A tryptophan, its broad double ring set on a β-strand, was the landmark of this site on a bacterial transposase. The binder facing it was a nanobody, numbered here sequentially along the chain rather than by an antibody scheme. All structures and binding effects were computed, and none has been tested experimentally.

Target sequence: MLSFTGALKVYAAMEPQDMRKSFNGLAAVVQEHLGGDPYQGALYLFTNKRRNRLKILFWDGTGLWVAAKRLEQGCFSWPQPSRSGQKRLSLTPEALALLTDGVDLKGAKMRPWYERE

Starting nanobody: EVKLVESGGGLVQPGGSLRLSCAASGSTSRMILMGWYRQTPGKQRDLVADITIGGNTYYGDSVKGRFTISRDNTKNTVYLQMNSLKPEDTAVYYCYGLSTESNSYWGQGTQVTVSS

The two are predicted to dock like this:
């Protein structure tokens, strides 16, 4: 089991992914498109174009994990790239928690994720 | 319904020790990550320590070598052993959990106060 030092790194992929991808498919995205190493213990977050599905890929030292969530209503408030061509964004612990819940990251702003009925 | 319940906070003198516990009650899901964060008034929550389901540990720079995180996966419980406490460790300590269903949970917080 690999021992990791320092704070846990968390990255959100800026571009949507086909959520049929799982272990090997998402690991390939990390290596080939995000400039990362899926086996160094960082958490990598992915969503689809509709932003109603979330997958989290991480290596725990002995195996790859894929955690998955589907929103029954609404969509995840996915961060926007701050510059053209940005492939990934580092997340703070607060941002990670808010993003996984599907709630607006700002919290104080009521953004109805179901505004079209 | 999952609830995270912290215990073990309190008042301690500088150089002292405390042990925090956090149990995930009502959960049938496994927690892929559990951890501790702390907050002083007017500031953001800062990482204290995280531990993955596989046992990998991560520490904030200010607590390395003094704090030890551990977990019992059969009880969905995480522990934080805090040694050599300093006044700057005074904060509300929050438990955090991330489930295999990618749901995040926070505890209500427990106060740790380090003063003479």
């Amino acid at each position: 089991m690999l021992s990791f030092t320092g704070a846990l790194k968390v990255y959100a992929a800026m571009e949507p992914q086909d959520m049929r991808k799982s272990f090997n498919g998402l690991a390939a995205v990390v290596q080939e498109h995000l400039g990362g190493d899926p086996y160094q213990g960082a958490l990598y977050l992915f969503t689809n174009k509709r932003r109603n599905r979330l997958k989290i890929l991480f290596w725990d030292g002995t195996g790859l994990w894929v955690a998955a969530k589907r929103l029954e209503q609404g969509c995840f408030s996915w961060p926007q790239p701050s510059r053209s061509g940005q492939k990934r964004l580092s997340l703070t612990p607060e941002a990670l928690a808010l993003l996984t819940d599907g709630v607006d990251l700002k919290g104080a702003k009521m953004r109805p994720w179901y505004e079209r009925e | 319904e999952v609830k995270l319940v912290e215990s073990g906070g309190g008042l301690v003198q500088p150089g002292g020790s405390l042990r925090l516990s956090c149990a995930a009650s009502g959960s049938t899901s496994r927690m892929i990550l559990m951890g501790w964060y702390r907050q002083t008034p007017g500031k953001q929550r800062d990482l204290v320590a995280d531990i993955t389901i596989g046992g990998n540990t991560y520490y904030g720079d200010s607590v390395k070598g003094r704090f030890t995180i551990s977990r019992d996966n059969t009880k969905n419980t995480v522990y934080l052993q805090m040694n050599s406490l300093k006044p700057e460790d005074t904060a509300v300590y929050y438990c955090y959990g991330l489930s295999t269903e990618s749901n995040s949970y926070w505890g209500q917080g427990t106060q740790v106060t380090v003063s003479s």

That tryptophan was the target's W65. Each variant was built on the best design so far, called the template.

## G54Y and Y96F

With G54Y in CDR2 and Y96F in CDR3 installed, the nanobody was predicted to be a far inferior binder. No reliable pose emerged. G54 had only grazed the target's M1 and D60, while Y96 lay against its A97. A ring in place of glycine may have crowded the loop, though the lost hydroxyl at 96 could also have mattered.

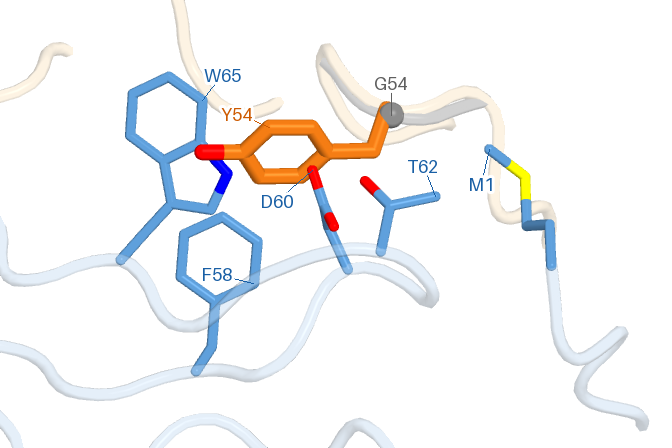
G54Y laid onto the earlier design's pose near target M1, F58, D60 and W65, with the old side chain gray, the new one orange and target residues blue. Each close-up shows one of several predicted models, with close polar atoms joined by dashes; the text follows the consensus of the predictions, so the two can differ.

## I32P and Y96W

Predicted binding by the I32P and Y96W variant trailed the template's by a wide margin. In CDR1, I32 had rested on the target's aromatic F58 and W65. Proline restricts the backbone, and tryptophan needs more room beside the target's A97, but without a credible model neither could be singled out.

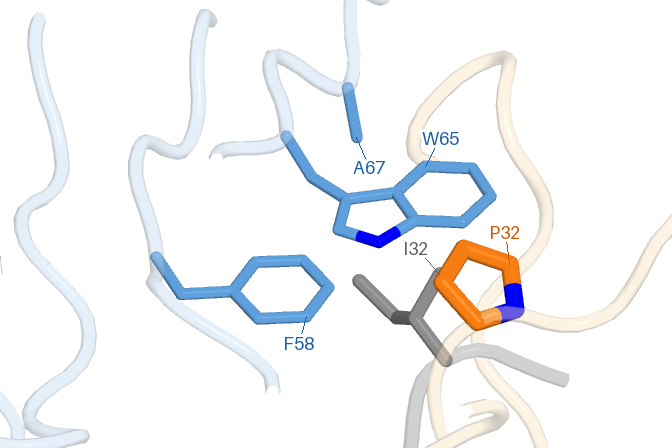
I32P beside target F58, W65 and A67.

## N56L and T100S

The N56L and T100S variant roughly kept its predicted affinity. In CDR2, N56 had touched the target's F4 and hydrogen-bonded to its D60 backbone; leucine instead lay along L2, F4, D60 and G61, while binder T52 and G54 picked up bonds to D60. In CDR3, serine lost the backbone hydrogen bond T100 had made with the target's A68. Gains and losses may have cancelled, and the template stayed.

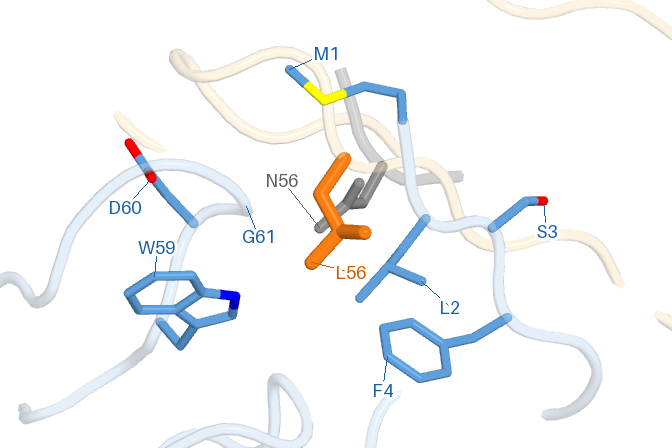
N56L among target L2, F4, D60 and G61.

## Y58I and T100V

Carrying Y58I and T100V, the nanobody was expected to bind more readily, and it became the template. In CDR2, Y58 had covered the target's F4, A7 and L8; isoleucine sat between L8 and P93. V100 kept the backbone bond to the target's A68 and added contact with W65, plausibly because a methyl suits that ring better than threonine's hydroxyl.

Binder T57 also gained a backbone bond to the target's L8, and binder S104 and W106 bonded to its D101, so the benefit may have been spread widely.

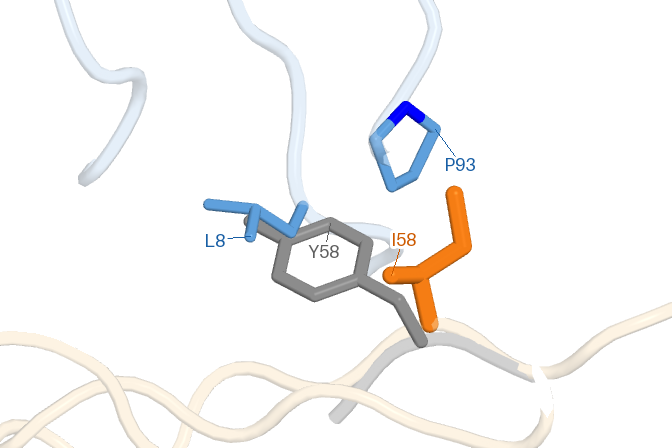
Y58I near target L8 and P93, with the old binder laid onto the new pose.

## L33W and D50E

The computed binding outlook for L33W and D50E was strongly negative. L33, in CDR1, had only brushed the target's L8 and L96, and D50, in CDR2, its P93. Both replacements were larger, and the modelling settled on no pose. Light contact may not have meant spare room.

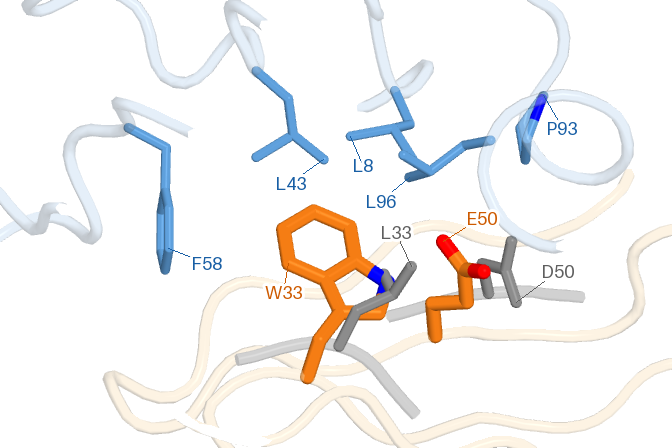
L33W and D50E near target L8, L43, P93 and L96.

## T52M and S104H

Versus the template, T52M with S104H was predicted to bind far worse, and gave no dependable complex. In CDR2, T52 had leaned on the target's L8. In CDR3, S104 had hydrogen-bonded to the target's helical T100 and D101, an arrangement a bulky histidine would probably struggle to copy, although methionine could have contributed too.

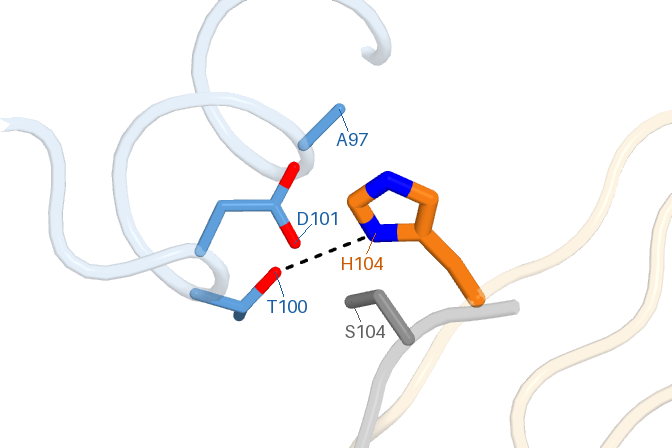
S104H beside target A97, T100 and D101.

## L33I and S102V

With L33I and S102V in place, the nanobody was modelled as a far superior binder, and both were carried forward. In CDR3, S102 had touched only the target's K69. Valine nestled among the target's L54, I56, A67, A68, K69 and T100, and its backbone hydrogen-bonded to K69. I33, in place of a loosely engaged leucine, reached the target's L43.

Filling a largely nonpolar pocket at 102 looked like the main gain, though the replacements were never separated. Together they outweighed losing binder Y96's bond to target T100 and binder W106's contact with A97.

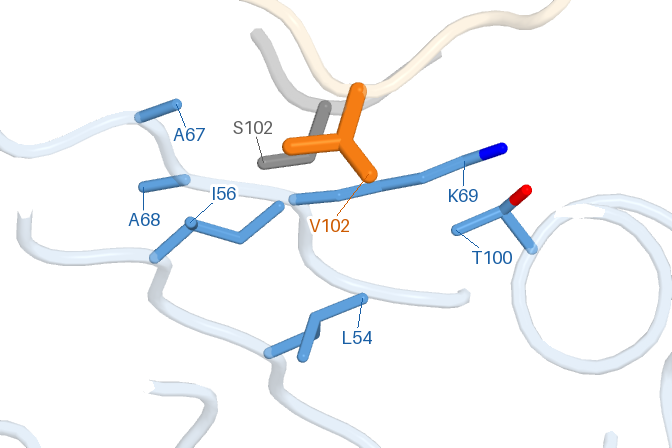
S102V among target L54, I56, A67, A68, K69 and T100.

## I58R and V102Q

Modelled binding by the I58R and V102Q variant fell far behind the template's. No convincing pose was found. Arginine brought a charge to the spot between the target's L8 and P93, and glutamine brought a longer, polar side chain to valine's pocket. Either could have spoiled a hydrophobic fit.

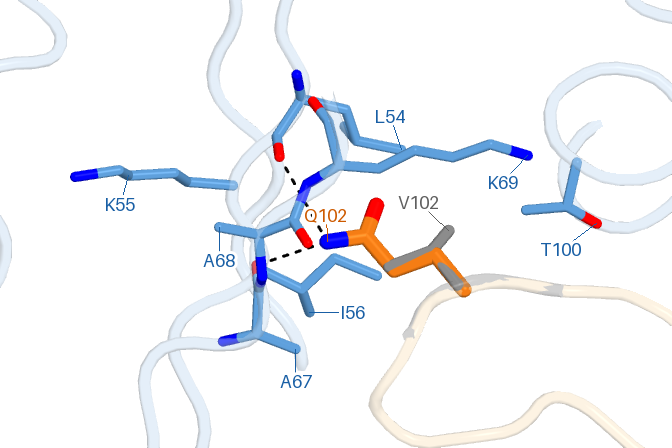
V102Q near target L54, I56, A67 and K69.

## I32F and G54T

The I32F and G54T variant lost much of its predicted affinity. F32 extended isoleucine's contact with the target's F58 to its L43 and I56, and T54 pressed on the target's F4, F58 and D60, where glycine had hardly touched. However, binder I53 left W65, and binder N56 lost its bond to the target's G41 backbone. The added bulk may have displaced CDR2.

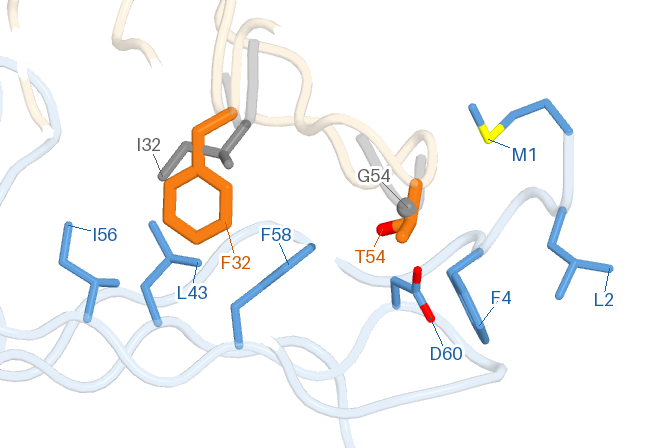
I32F and G54T near target F4, L43, I56, F58 and D60.

## E101S and N103D

Given E101S and N103D in CDR3, the nanobody was expected to bind about as before. Position 101 only skimmed the target's A68 and K69 with either side chain. D103 turned asparagine's hydrogen bond with K69 into a salt bridge, but charge pairs often gain little once the cost of shedding water is paid. Neither replacement was kept.

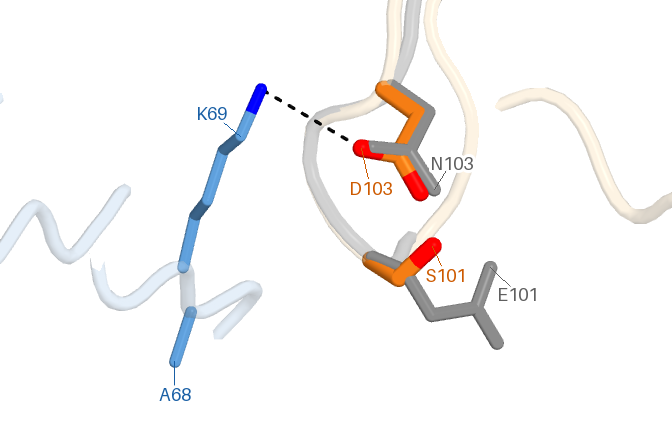
E101S and N103D beside target A68 and K69.

## T52S and N56F

For T52S with N56F, the predicted binding outlook was neutral. Serine loosened position 52's hold on the target's L8. F56 traded asparagine's bonds to the target's G6 and G41 backbones for broad contact with G6, A7, L8, Q40 and G41. Binder I32 reached the target's L43, while binder I53 slipped off W65. The exchange appeared even, and the template was unchanged.

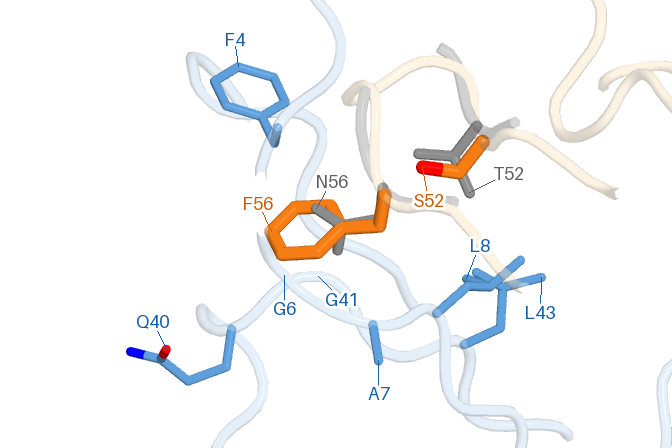
N56F and T52S near target G6, A7, L8, Q40 and G41.

## L98F and V100D

Against the template, L98F with V100D was computed to bind much worse. In CDR3, F98 kept leucine's contact with the target's T100 and added its I56. D100, however, lost both valine's packing on W65 and the backbone bond to A68. A carboxylate beside that nonpolar surface seemed the likelier cause.

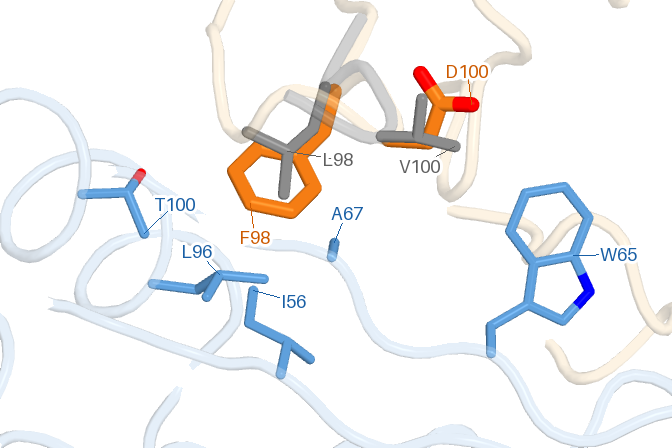
L98F and V100D near target I56, W65, A67 and T100.

## N56T and V102F

Once N56T and V102F were installed, the nanobody was predicted to be a much poorer binder, with no trustworthy pose. The shorter threonine might have missed asparagine's bonds to the target's G6 and G41. Phenylalanine was probably too large for the pocket by the target's L54 and I56, suggesting that size mattered there as well as hydrophobicity.

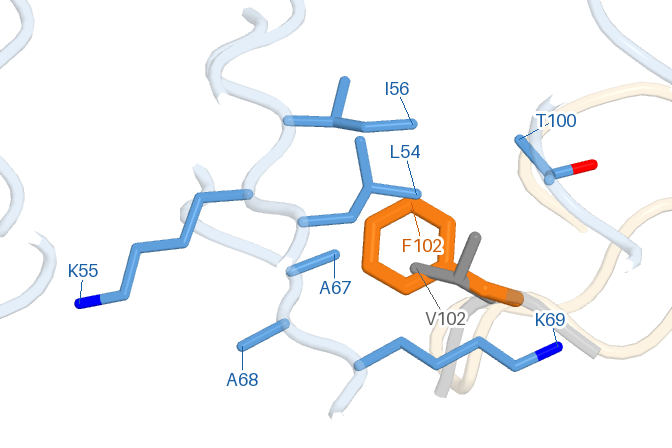
V102F near target L54, I56, A67 and K69.

## D50W and G54A

Computed binding by the D50W and G54A variant lagged far behind the template's. Both positions had been lightly engaged. W50 now met the target's L8, P93 and L96, and A54 its F4 and D60. Meanwhile binder Y37 lost the target's E94, and binder N56 and T57 lost contact with its G6. The new packing may have come at the neighbors' expense.

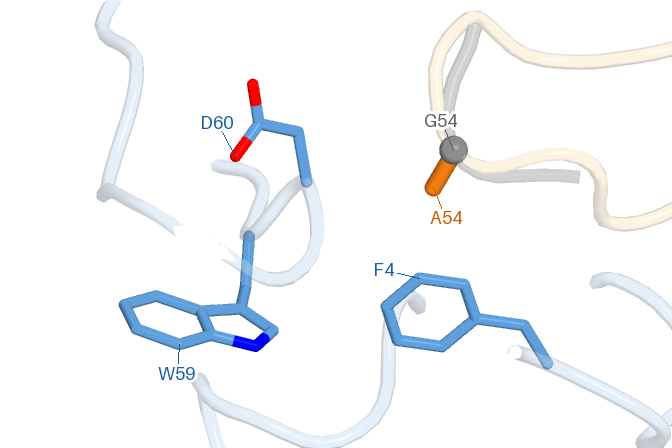
G54A beside target F4, W59 and D60.

## N56I and V100I

The N56I and V100I variant gained predicted affinity and became the template. Binder I56 gave up asparagine's hydrogen bonds and settled against the target's F4, L8 and G41. I100 retained valine's W65 contact and A68 backbone bond while also reaching A67. Binder I58 picked up the target's A7, although binder T57 lost its bond to G6. Modest hydrophobic additions seemed to repay the lost polar contacts.

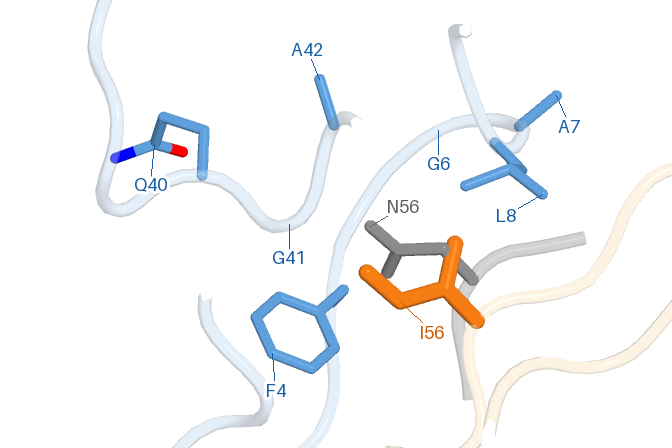
N56I among target F4, A7, L8 and G41.

## I32F and I100Y

Bearing I32F and I100Y, the nanobody was expected to bind less readily. F32 exchanged the target's W65 for its L43, I56 and A67, staying on F58. Y100 kept W65 and the A68 bond but swapped A67 for F58. Binder I53 lost both F58 and W65, so the new rings may have crowded it out.

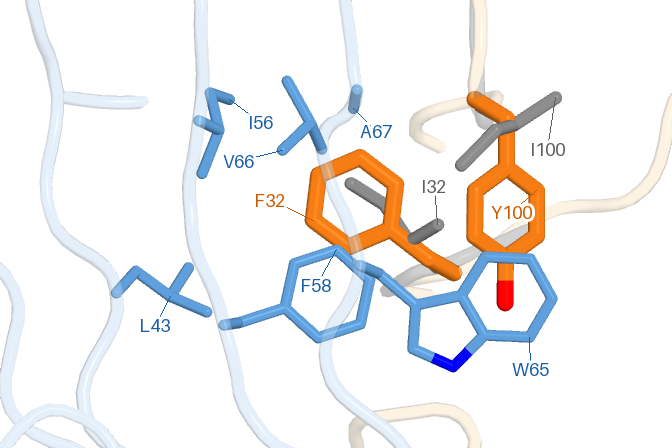
I32F and I100Y around target L43, I56, F58, W65 and A67.

## I53K and I56N

The modelled binding outlook for I53K with I56N was sharply negative, and no pose could be assigned with confidence. Binder I53 had lain on the target's F58 and W65, and binder I56 on its F4, L8 and G41. Earlier templates had accommodated asparagine at 56, so a charged lysine on the aromatic patch was the stronger suspect.

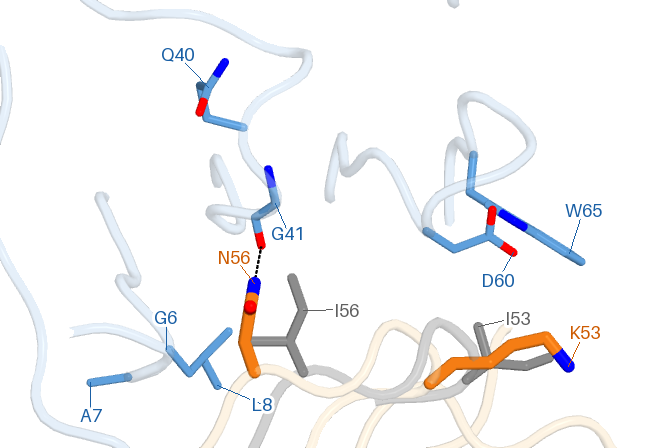
I56N and I53K near target G6, L8, G41, D60 and W65.

## What this target wanted

The best design overall was the N56I and V100I variant. It differed from the start by L33I, N56I, Y58I, T100I and S102V, and was predicted to bind far better, with a confidently modelled interface.

Final nanobody: EVKLVESGGGLVQPGGSLRLSCAASGSTSRMIIMGWYRQTPGKQRDLVADITIGGITIYGDSVKGRFTISRDNTKNTVYLQMNSLKPEDTAVYYCYGLSIEVNSYWGQGTQVTVSS

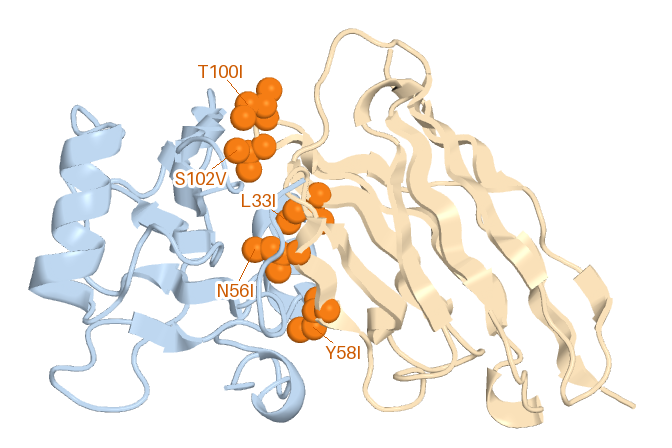
The final complex, with the target pale blue, the binder pale orange and side chains that differ from the start as orange spheres.

The predictions favored medium-sized, branched, nonpolar side chains. Binder I32, I53 and I100 covered the target's W65 and its neighbors, V102 filled the pocket by L54 and I56, and I33 reached L43. Binder I56 and I58 flanked the target's L8. Around this core lay backbone bonds from binder 57, 100 and 102, and polar contacts from binder N103 to the target's K69 and from S104 and W106 to its D101.

Because replacements came in pairs, the cautions remain inferences. The predictions favored keeping glycine at binder position 54 and a small polar residue at 104, avoiding charge at 53, 58 and 100, and avoiding large rings at 32, 33, 50, 100 and 102. Extra contacts tended not to help when established ones nearby were lost.